# Mutating a minibinder against pseudoazurin

Our target is pseudoazurin from Alteromonadales.

Here is the target sequence: MLAKLFTAGALALTLSTNAFAAEHEVKLLTADAAGQTMIMEPGYLKIAKGDTIKFTPADPTHNVESMVIPEGAEAFNGPMGQPFSVTFNNEGVYLYKCTPHFVMGMLGVIQVDNAVNIDDVKQQWTTIEPGVMMNKERIAQYLEQAQ

And here is the minibinder we start from: SVEDALDPDGTVEENLAIALHIRDAAKDLIDQAKQVMADMAERIRQNRENPGENAEEQIALLKLDYKLHQQAYAKAKRLLKEVRPLIKRLRALL

Here is the predicted structure of the unmutated complex.
């Protein structure tokens, strides 16, 4: 005789949060449709904490390398000519480059939530900017968008 | 011109620091441009020796990239030539 004990268990409804991290794309272009050269598309991108960016080189000569990052964030340096994904878990503004094309103004700006370190990024830009021989105004415009 | 990069309200010491930074950046860019141009020339050679389906397109993009580096190299050399007498003048004011 098997005695079945009925335990009155409270049904606990666990509600899964449906907030999923988004995935974004930045294309790395030698030339765009408008004839601009050595350009990130988009050059400025605002994302949420926990989002991922896939950097997609249009040809084998491009990568992404971080230059200025928020305190506590991880630096990144992607391989040449390959799609490369970064998940951003630290709030703030990231300035990054294509390594071989830095001199041509192939830089981008990523903002994760609030631009908590924008003054530091702008200050470091003043020391970085003399090394950029082309398209300097483009990077300044990206930094102006980071608020 | 390199003088346009100076702070008109800055001290001699502050503007000397700016000029020295420009000089060092120009030297680094010259060295970097040489390295990248050599790498691109090698990639062009590899595409000619072992062509894939898109070798002609890849060679065209590499040639554009090489040409852009030549332009950046020329600008960096001109910048270095201009900033050296500026540094000498600023040091004489100290």
């Amino acid at each position: 005789m098997l005695a079945k004990l009925f335990t009155a268990g409270a049904l606990a409804l666990t509600l899964s949060t449906n907030a999923f991290a988004a995935e974004h794309e930045v294309k790395l272009l030698t030339a765009d449709a408008a004839g601009q050269t050595m350009i990130m598309e988009p050059g400025y991108l605002k994302i949420a904490k926990g989002d991922t960016i896939k950097f997609t080189p249009a040809d084998p000569t491009h990568n992404v390398e971080s230059m200025v990052i928020p305190e506590g964030a991880e630096a990144f340096n992607g391989p040449m000519g390959q799609p490369f994904s970064v998940t951003f878990n630290n709030e703030g503004v990231y300035l990054y480059k294509c390594t071989p094309h830095f001199v041509m103004g192939m830089l981008g700006v990523i903002q994760v939530d609030n631009a908590v370190n924008i003054d530091d990024v702008k200050q470091q830009w003043t020391t970085i900017e003399p090394g950029v021989m082309m398209n300097k105004e483009r990077i300044a415009q990206y930094l102006e968008q980071a608020q | 011109s390199v003088e346009d990069a100076l702070d008109p309200d800055g001290t001699v010491e502050e503007n000397l620091a700016i000029a020295l930074h420009i000089r060092d950046a120009a030297k680094d860019l010259i060295d970097q441009a040489k390295q990248v141009m050599a790498d691109m020339a090698e990639r062009i050679r590899q595409n000619r020796e072992n062509p894939g389906e898109n070798a002609e397109e890849q060679i065209a993009l590499l040639k554009l990239d090489y040409k852009l580096h030549q332009q950046a190299y020329a600008k960096a050399k001109r910048l270095l030539k201009e900033v050296r007498p500026l540094i000498k003048r600023l040091r004489a004011l100290l």

All the structures and binding effects that follow are computed, and it would take experiments to confirm them.

## Round 1: I44V

For the I44V variant, predicted binding to the target stays about the same. Position 44 is in the binder's first helix, and neither isoleucine nor the slightly smaller valine makes a lasting contact with the target. Nearby, binder M40 picks up a contact with target T61, to no evident benefit. The starting sequence remains our working design, the one on which we make the next mutation.

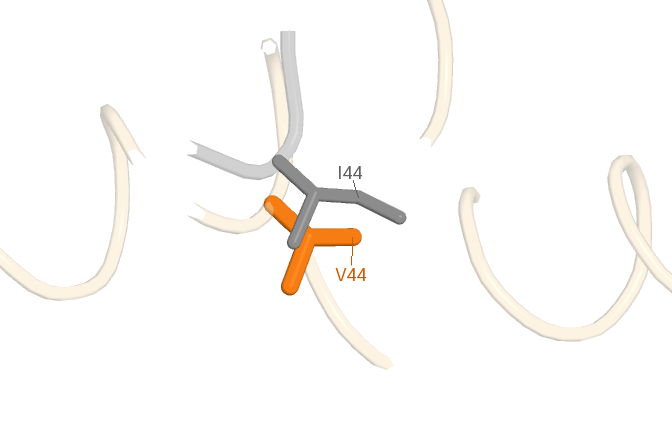
I44V, with the old side chain in gray and the new one in orange; target residues, blue in close-ups, are too distant to be drawn here. Dashes in these pictures mark polar contacts in a single prediction; the text follows the consensus of the predictions, so the two can differ.

## Round 2: R48K

For the binder in complex with the target, R48K is predicted to be an affinity-neutral change. We are further along the first helix, trading one long, positively charged side chain for another, and neither engages the target steadily. Binder M40 again meets target T61, and again it makes no clear difference. We keep R48.

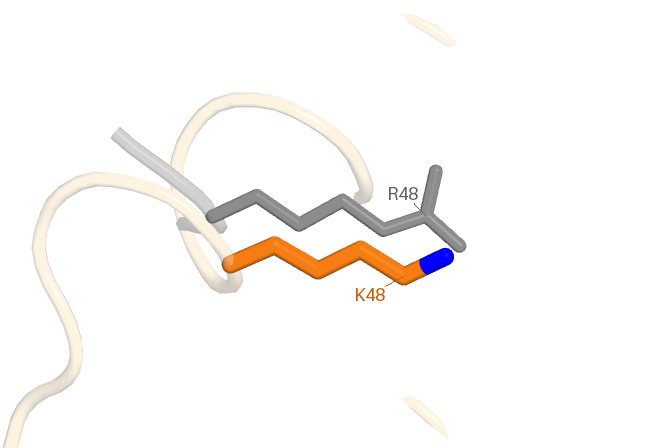
R48K, with no target residue near enough to be drawn.

## Round 3: K75V

For the K75V variant, we'd expect binding to be weaker than the working design's. K75, in the binder's second helix, lies against target M133. Remember that lysine has a long hydrocarbon stem beneath its charge, which makes a good partner for methionine. Valine is short, branched and less comfortable in a helix, so it may be unable to fill that role. That is an inference, because the variant can't be placed reliably on the target. K75 stays.

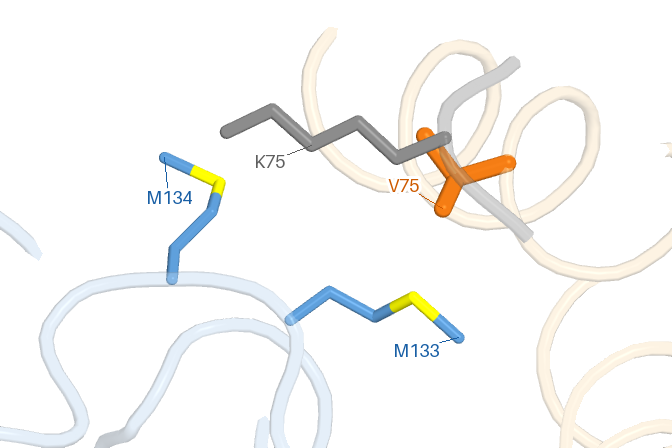
K75V, shown with target M133 and M134.

## Round 4: H69A

In terms of predicted binding, H69A is a large improvement over the working design. The histidine, in the second helix, forms a hydrogen bond to the backbone of target P100 and rests against target M104. Alanine gives up that bond and only grazes M104.

So where might the gain come from? On the binder's first helix, Q32 now meets target V103, V36 meets target M104, and M40 meets target T61, although binder L29 and A72 both lose touch with V103. A plausible reading is that the bulky histidine props the surfaces apart, and removing it lets the binder settle into a better fit. We carry H69A forward.

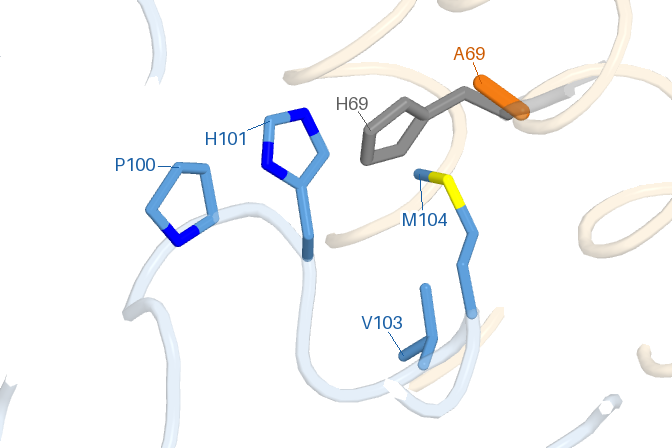
H69A, shown with target P100, H101, V103 and M104.

## Round 5: M40L

Swapped into the working design, M40L is predicted to impair binding. The methionine reaches from the first helix to target T61, which leucine hardly brushes. Binder V36 and L68 also lose their contacts with target M104. Methionine and leucine are both hydrophobic, so the difference is probably shape: a flexible, unbranched chain can extend where a branched one can't. We keep M40.

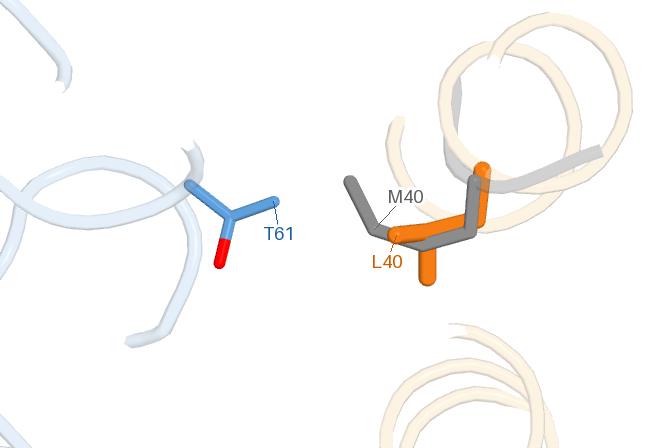
M40L, next to target T61.

## Round 6: L61Y

According to the prediction, the L61Y variant binds the target far worse than the working design. L61 sits in the second helix, against the target's loop residues T30 and D59. Tyrosine keeps the contact with T30 but loses D59. Its large, flat ring may fit these loops poorly, though the lost contact alone hardly explains so large a drop. L61 stays.

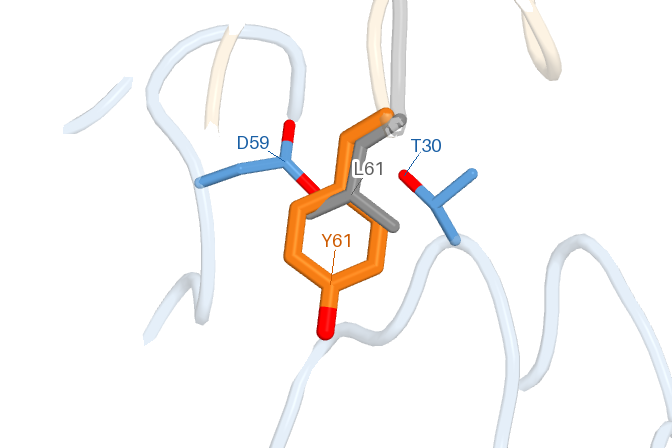
L61Y, shown with target T30 and D59.

## Round 7: R43Q

For the R43Q variant, modelled binding to the target deteriorates. In the working design, R43 sits one helical turn from M40, and both lean on target T61. Glutamine makes only a glancing contact there. As with M40L, a shorter side chain seems to fall short of T61, although here we also remove a positive charge and can't separate the two effects. We keep R43.

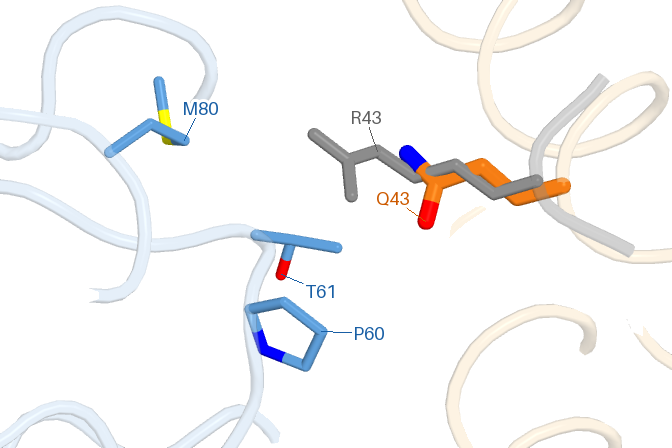
R43Q, shown with target P60, T61 and M80.

## Round 8: L68V

In the modelled complex, L68V is an affinity-neutral change. From the second helix, leucine touches target T37, M38, M104 and M134, a patch rich in methionine, and valine reaches the same residues.

Around it, we see some trading. Binder L64 gains a contact with target T37, binder Q71 gains one with target M134, and binder D65 forms a hydrogen bond to target T61. Meanwhile, binder L61 leaves target T30, and binder K75 loses its hydrogen bond to the backbone of target M133. These shifts seem to cancel, and we stay with L68.

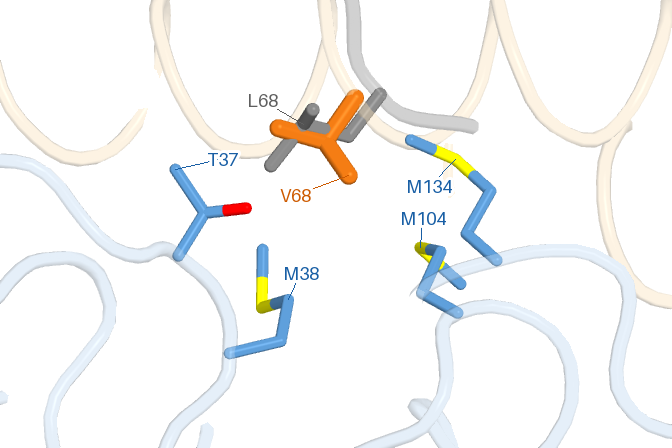
L68V, among target T37, M38, M104 and M134.

## Round 9: L61E

For the L61E variant, we'd expect much weaker binding than the working design's. Leucine contacts target T30 and D59, but with glutamate we have no trustworthy arrangement of the complex to inspect. A negative charge beside D59 could well be repelled. Since uncharged tyrosine also does badly, the broader inference is that this spot prefers a nonpolar side chain of about leucine's size. We keep L61.

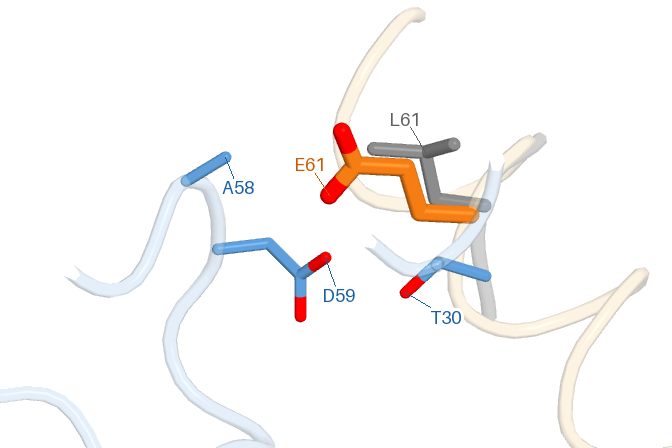
L61E, laid onto the earlier design's pose, with target T30, A58 and D59.

## Round 10: L29P

In terms of computed binding, L29P is a step up from the working design. Leucine, in the first helix, touches target G131 and M133. Proline keeps both and adds target V103. Earlier in the same helix, binder A25 now meets target P130, while binder H21 settles against target T127 and hydrogen-bonds to its backbone.

You may find that surprising, since proline usually disrupts helices. Perhaps its compact ring, or a small adjustment of the backbone, lets this stretch lie closer to the target. L29P joins the working design.

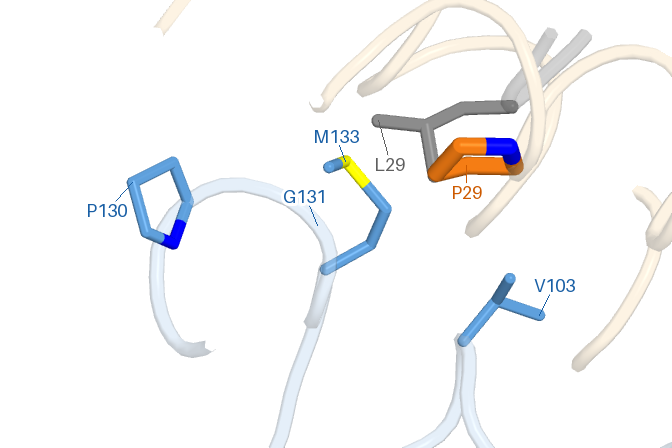
L29P, shown with target V103, P130, G131 and M133.

## Round 11: K75W

Introduced into the working design, K75W does not appreciably alter predicted binding. Lysine lies along target M133 and donates a hydrogen bond to its backbone. Tryptophan keeps the contact and drops the bond. Put that beside the valine result, and it suggests that position 75 needs enough reach to cover M133 more than it needs a charge or a hydrogen bond. We retain K75.

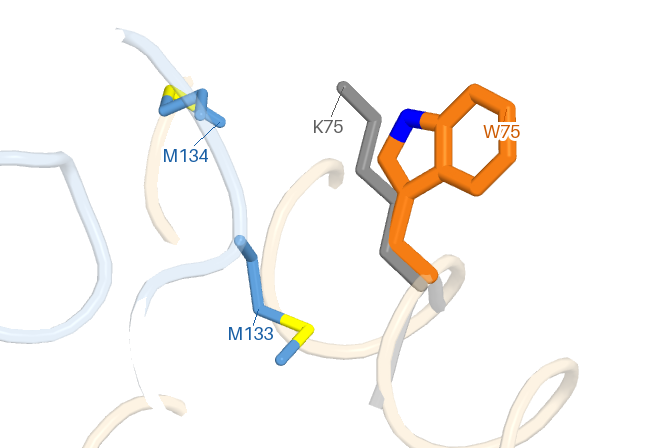
K75W, next to target M133 and M134.

## Round 12: N54D

According to the prediction, the N54D variant binds about as well as the working design. This position is in a binder loop, and neither asparagine nor aspartate holds a contact with the target. The new negative charge presumably sits in solvent, where it matters little. N54 stays.

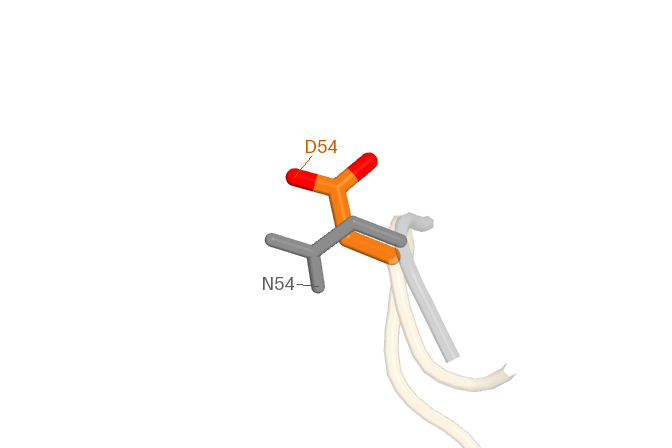
N54D, with no target residue close enough to appear.

## Round 13: H21F

For the H21F variant, binding is expected to persist essentially unchanged. In the first helix, histidine touches target T127 and hydrogen-bonds to its backbone. Phenylalanine can't make that bond, but its ring covers both T127 and target P130, and binder Q71 gains a contact with target M134. The extra nonpolar contact may make up for the missing bond. We keep H21.

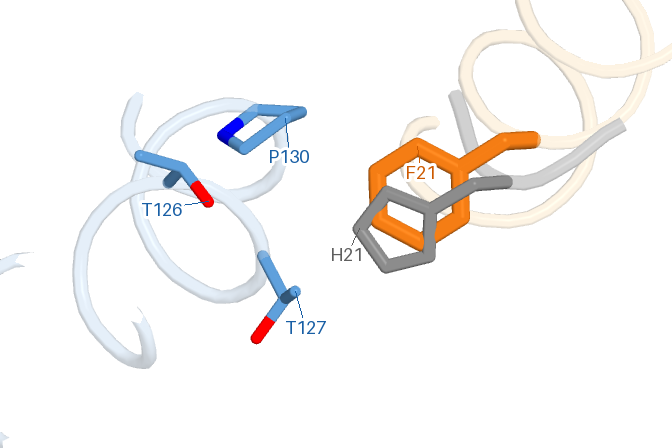
H21F, shown with target T126, T127 and P130.

## Round 14: V36L

For the binder in complex with the target, V36L is computed to be affinity-neutral. Valine, in the first helix, rests on target P100 and M104. Leucine holds on to M104 and exchanges P100 for target H101. This part of the surface seems to accept either aliphatic side chain, and the working design keeps V36.

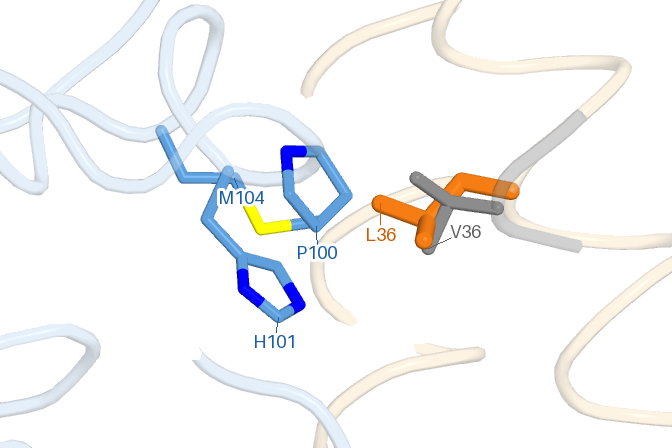
V36L, beside target P100, H101 and M104.

## Round 15: P29D

For the P29D variant, we'd expect binding to be stronger than the working design's. Proline touches target V103, G131 and M133, whereas aspartate keeps only V103 and G131. Binder A72 also loses its contact with M133, and binder K75 loses its hydrogen bond to that residue's backbone.

These are all losses, so the contacts don't explain the gain. One possibility is that position 29 favors something smaller than leucine, and aspartate provides that without proline's strain on the helix. We carry D29 forward.

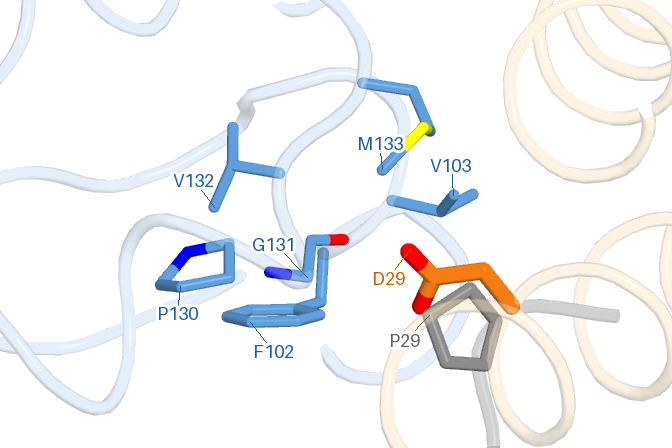
P29D, shown with target F102, V103, P130, G131, V132 and M133.

## Round 16: L68K

In terms of predicted binding, L68K is a large step backward from the working design. At this stage, leucine sits against target T37 and M38. The lysine variant has no dependable placement on the target, so we can only reason from chemistry. Valine is tolerated here, which suggests that the trouble lies in pushing a long, charged side chain into a largely nonpolar patch. L68 stays.

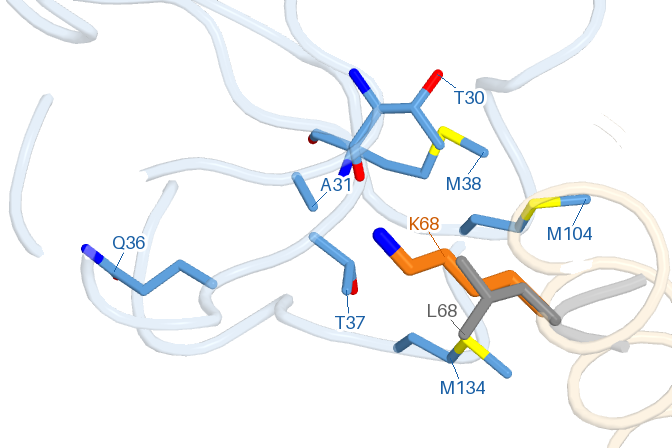
L68K, laid onto the earlier design's pose, with target residues including T37, M38, M104 and M134.

## Round 17: Q32L

Swapped into the working design, Q32L weakens predicted binding. From the first helix, glutamine lies against target P100 and V103 and forms hydrogen bonds to the backbone of target T99 and V103. Leucine preserves the nonpolar contacts but has no amide with which to make those bonds, and that is the likely cost. We keep Q32.

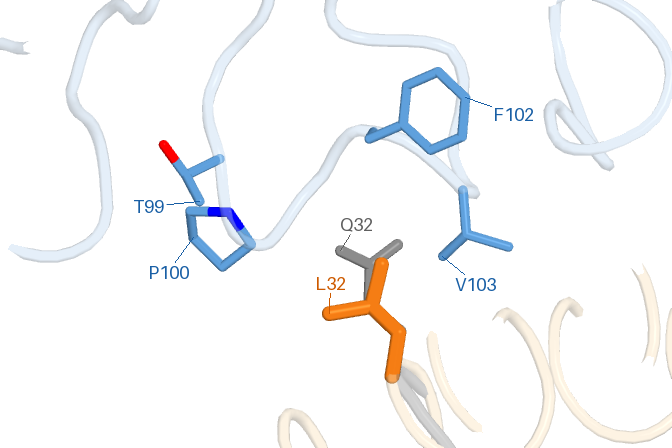
Q32L, shown with target T99, P100, F102 and V103.

## H69A and L29D together

The best design in this series carries H69A and L29D, the latter reached by way of proline. It is predicted to bind far better than the starting design, and its interface is modelled with confidence.

Here is its sequence: SVEDALDPDGTVEENLAIALHIRDAAKDDIDQAKQVMADMAERIRQNRENPGENAEEQIALLKLDYKLAQQAYAKAKRLLKEVRPLIKRLRALL

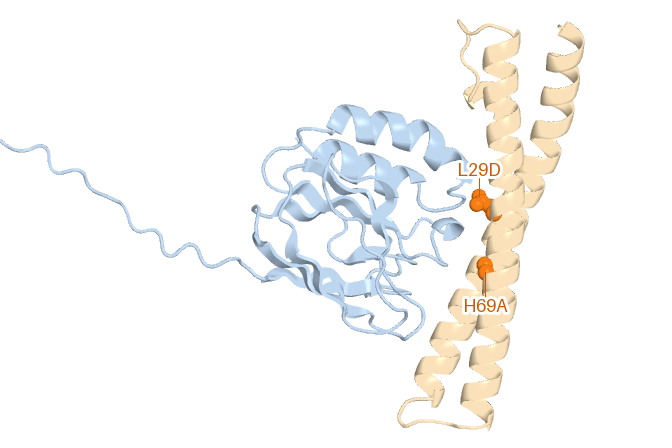
The whole final complex, with the target in pale blue, the binder in pale orange, and the side chains that differ from the start, D29 and A69, as orange spheres.

## What this target wants from a binder

The predictions favor two helices fitted against a largely nonpolar, methionine-rich surface. The largest gain comes from putting a small alanine at binder position 69, facing target M104, even at the price of a hydrogen bond. At binder position 29, against target V103 and G131, aspartate ranks above proline, and proline above leucine.

Along the first helix, the predictions favor a glutamine at 32 that can bond to the target's backbone, and long side chains, M40 and R43, that reach target T61. There is more freedom at 21, where histidine or phenylalanine will do, and at 36, which takes valine or leucine.

Along the second helix, they favor leucine at 61 against target T30 and D59, an aliphatic residue at 68 against target T37 and M38, and a long or large residue at 75 over target M133. Binder D65 hydrogen-bonds to target H101, and binder L64, Q71, A72 and A76 add contacts, though no round tests these positions.

As for what to avoid, the heaviest predicted penalties come from tyrosine or glutamate at 61 and lysine at 68. Shortening the side chain at 40, 43 or 75, or removing the amide at 32, also costs predicted binding, while the mild substitutions away from the interface, at 44, 48 and 54, leave it about where it is.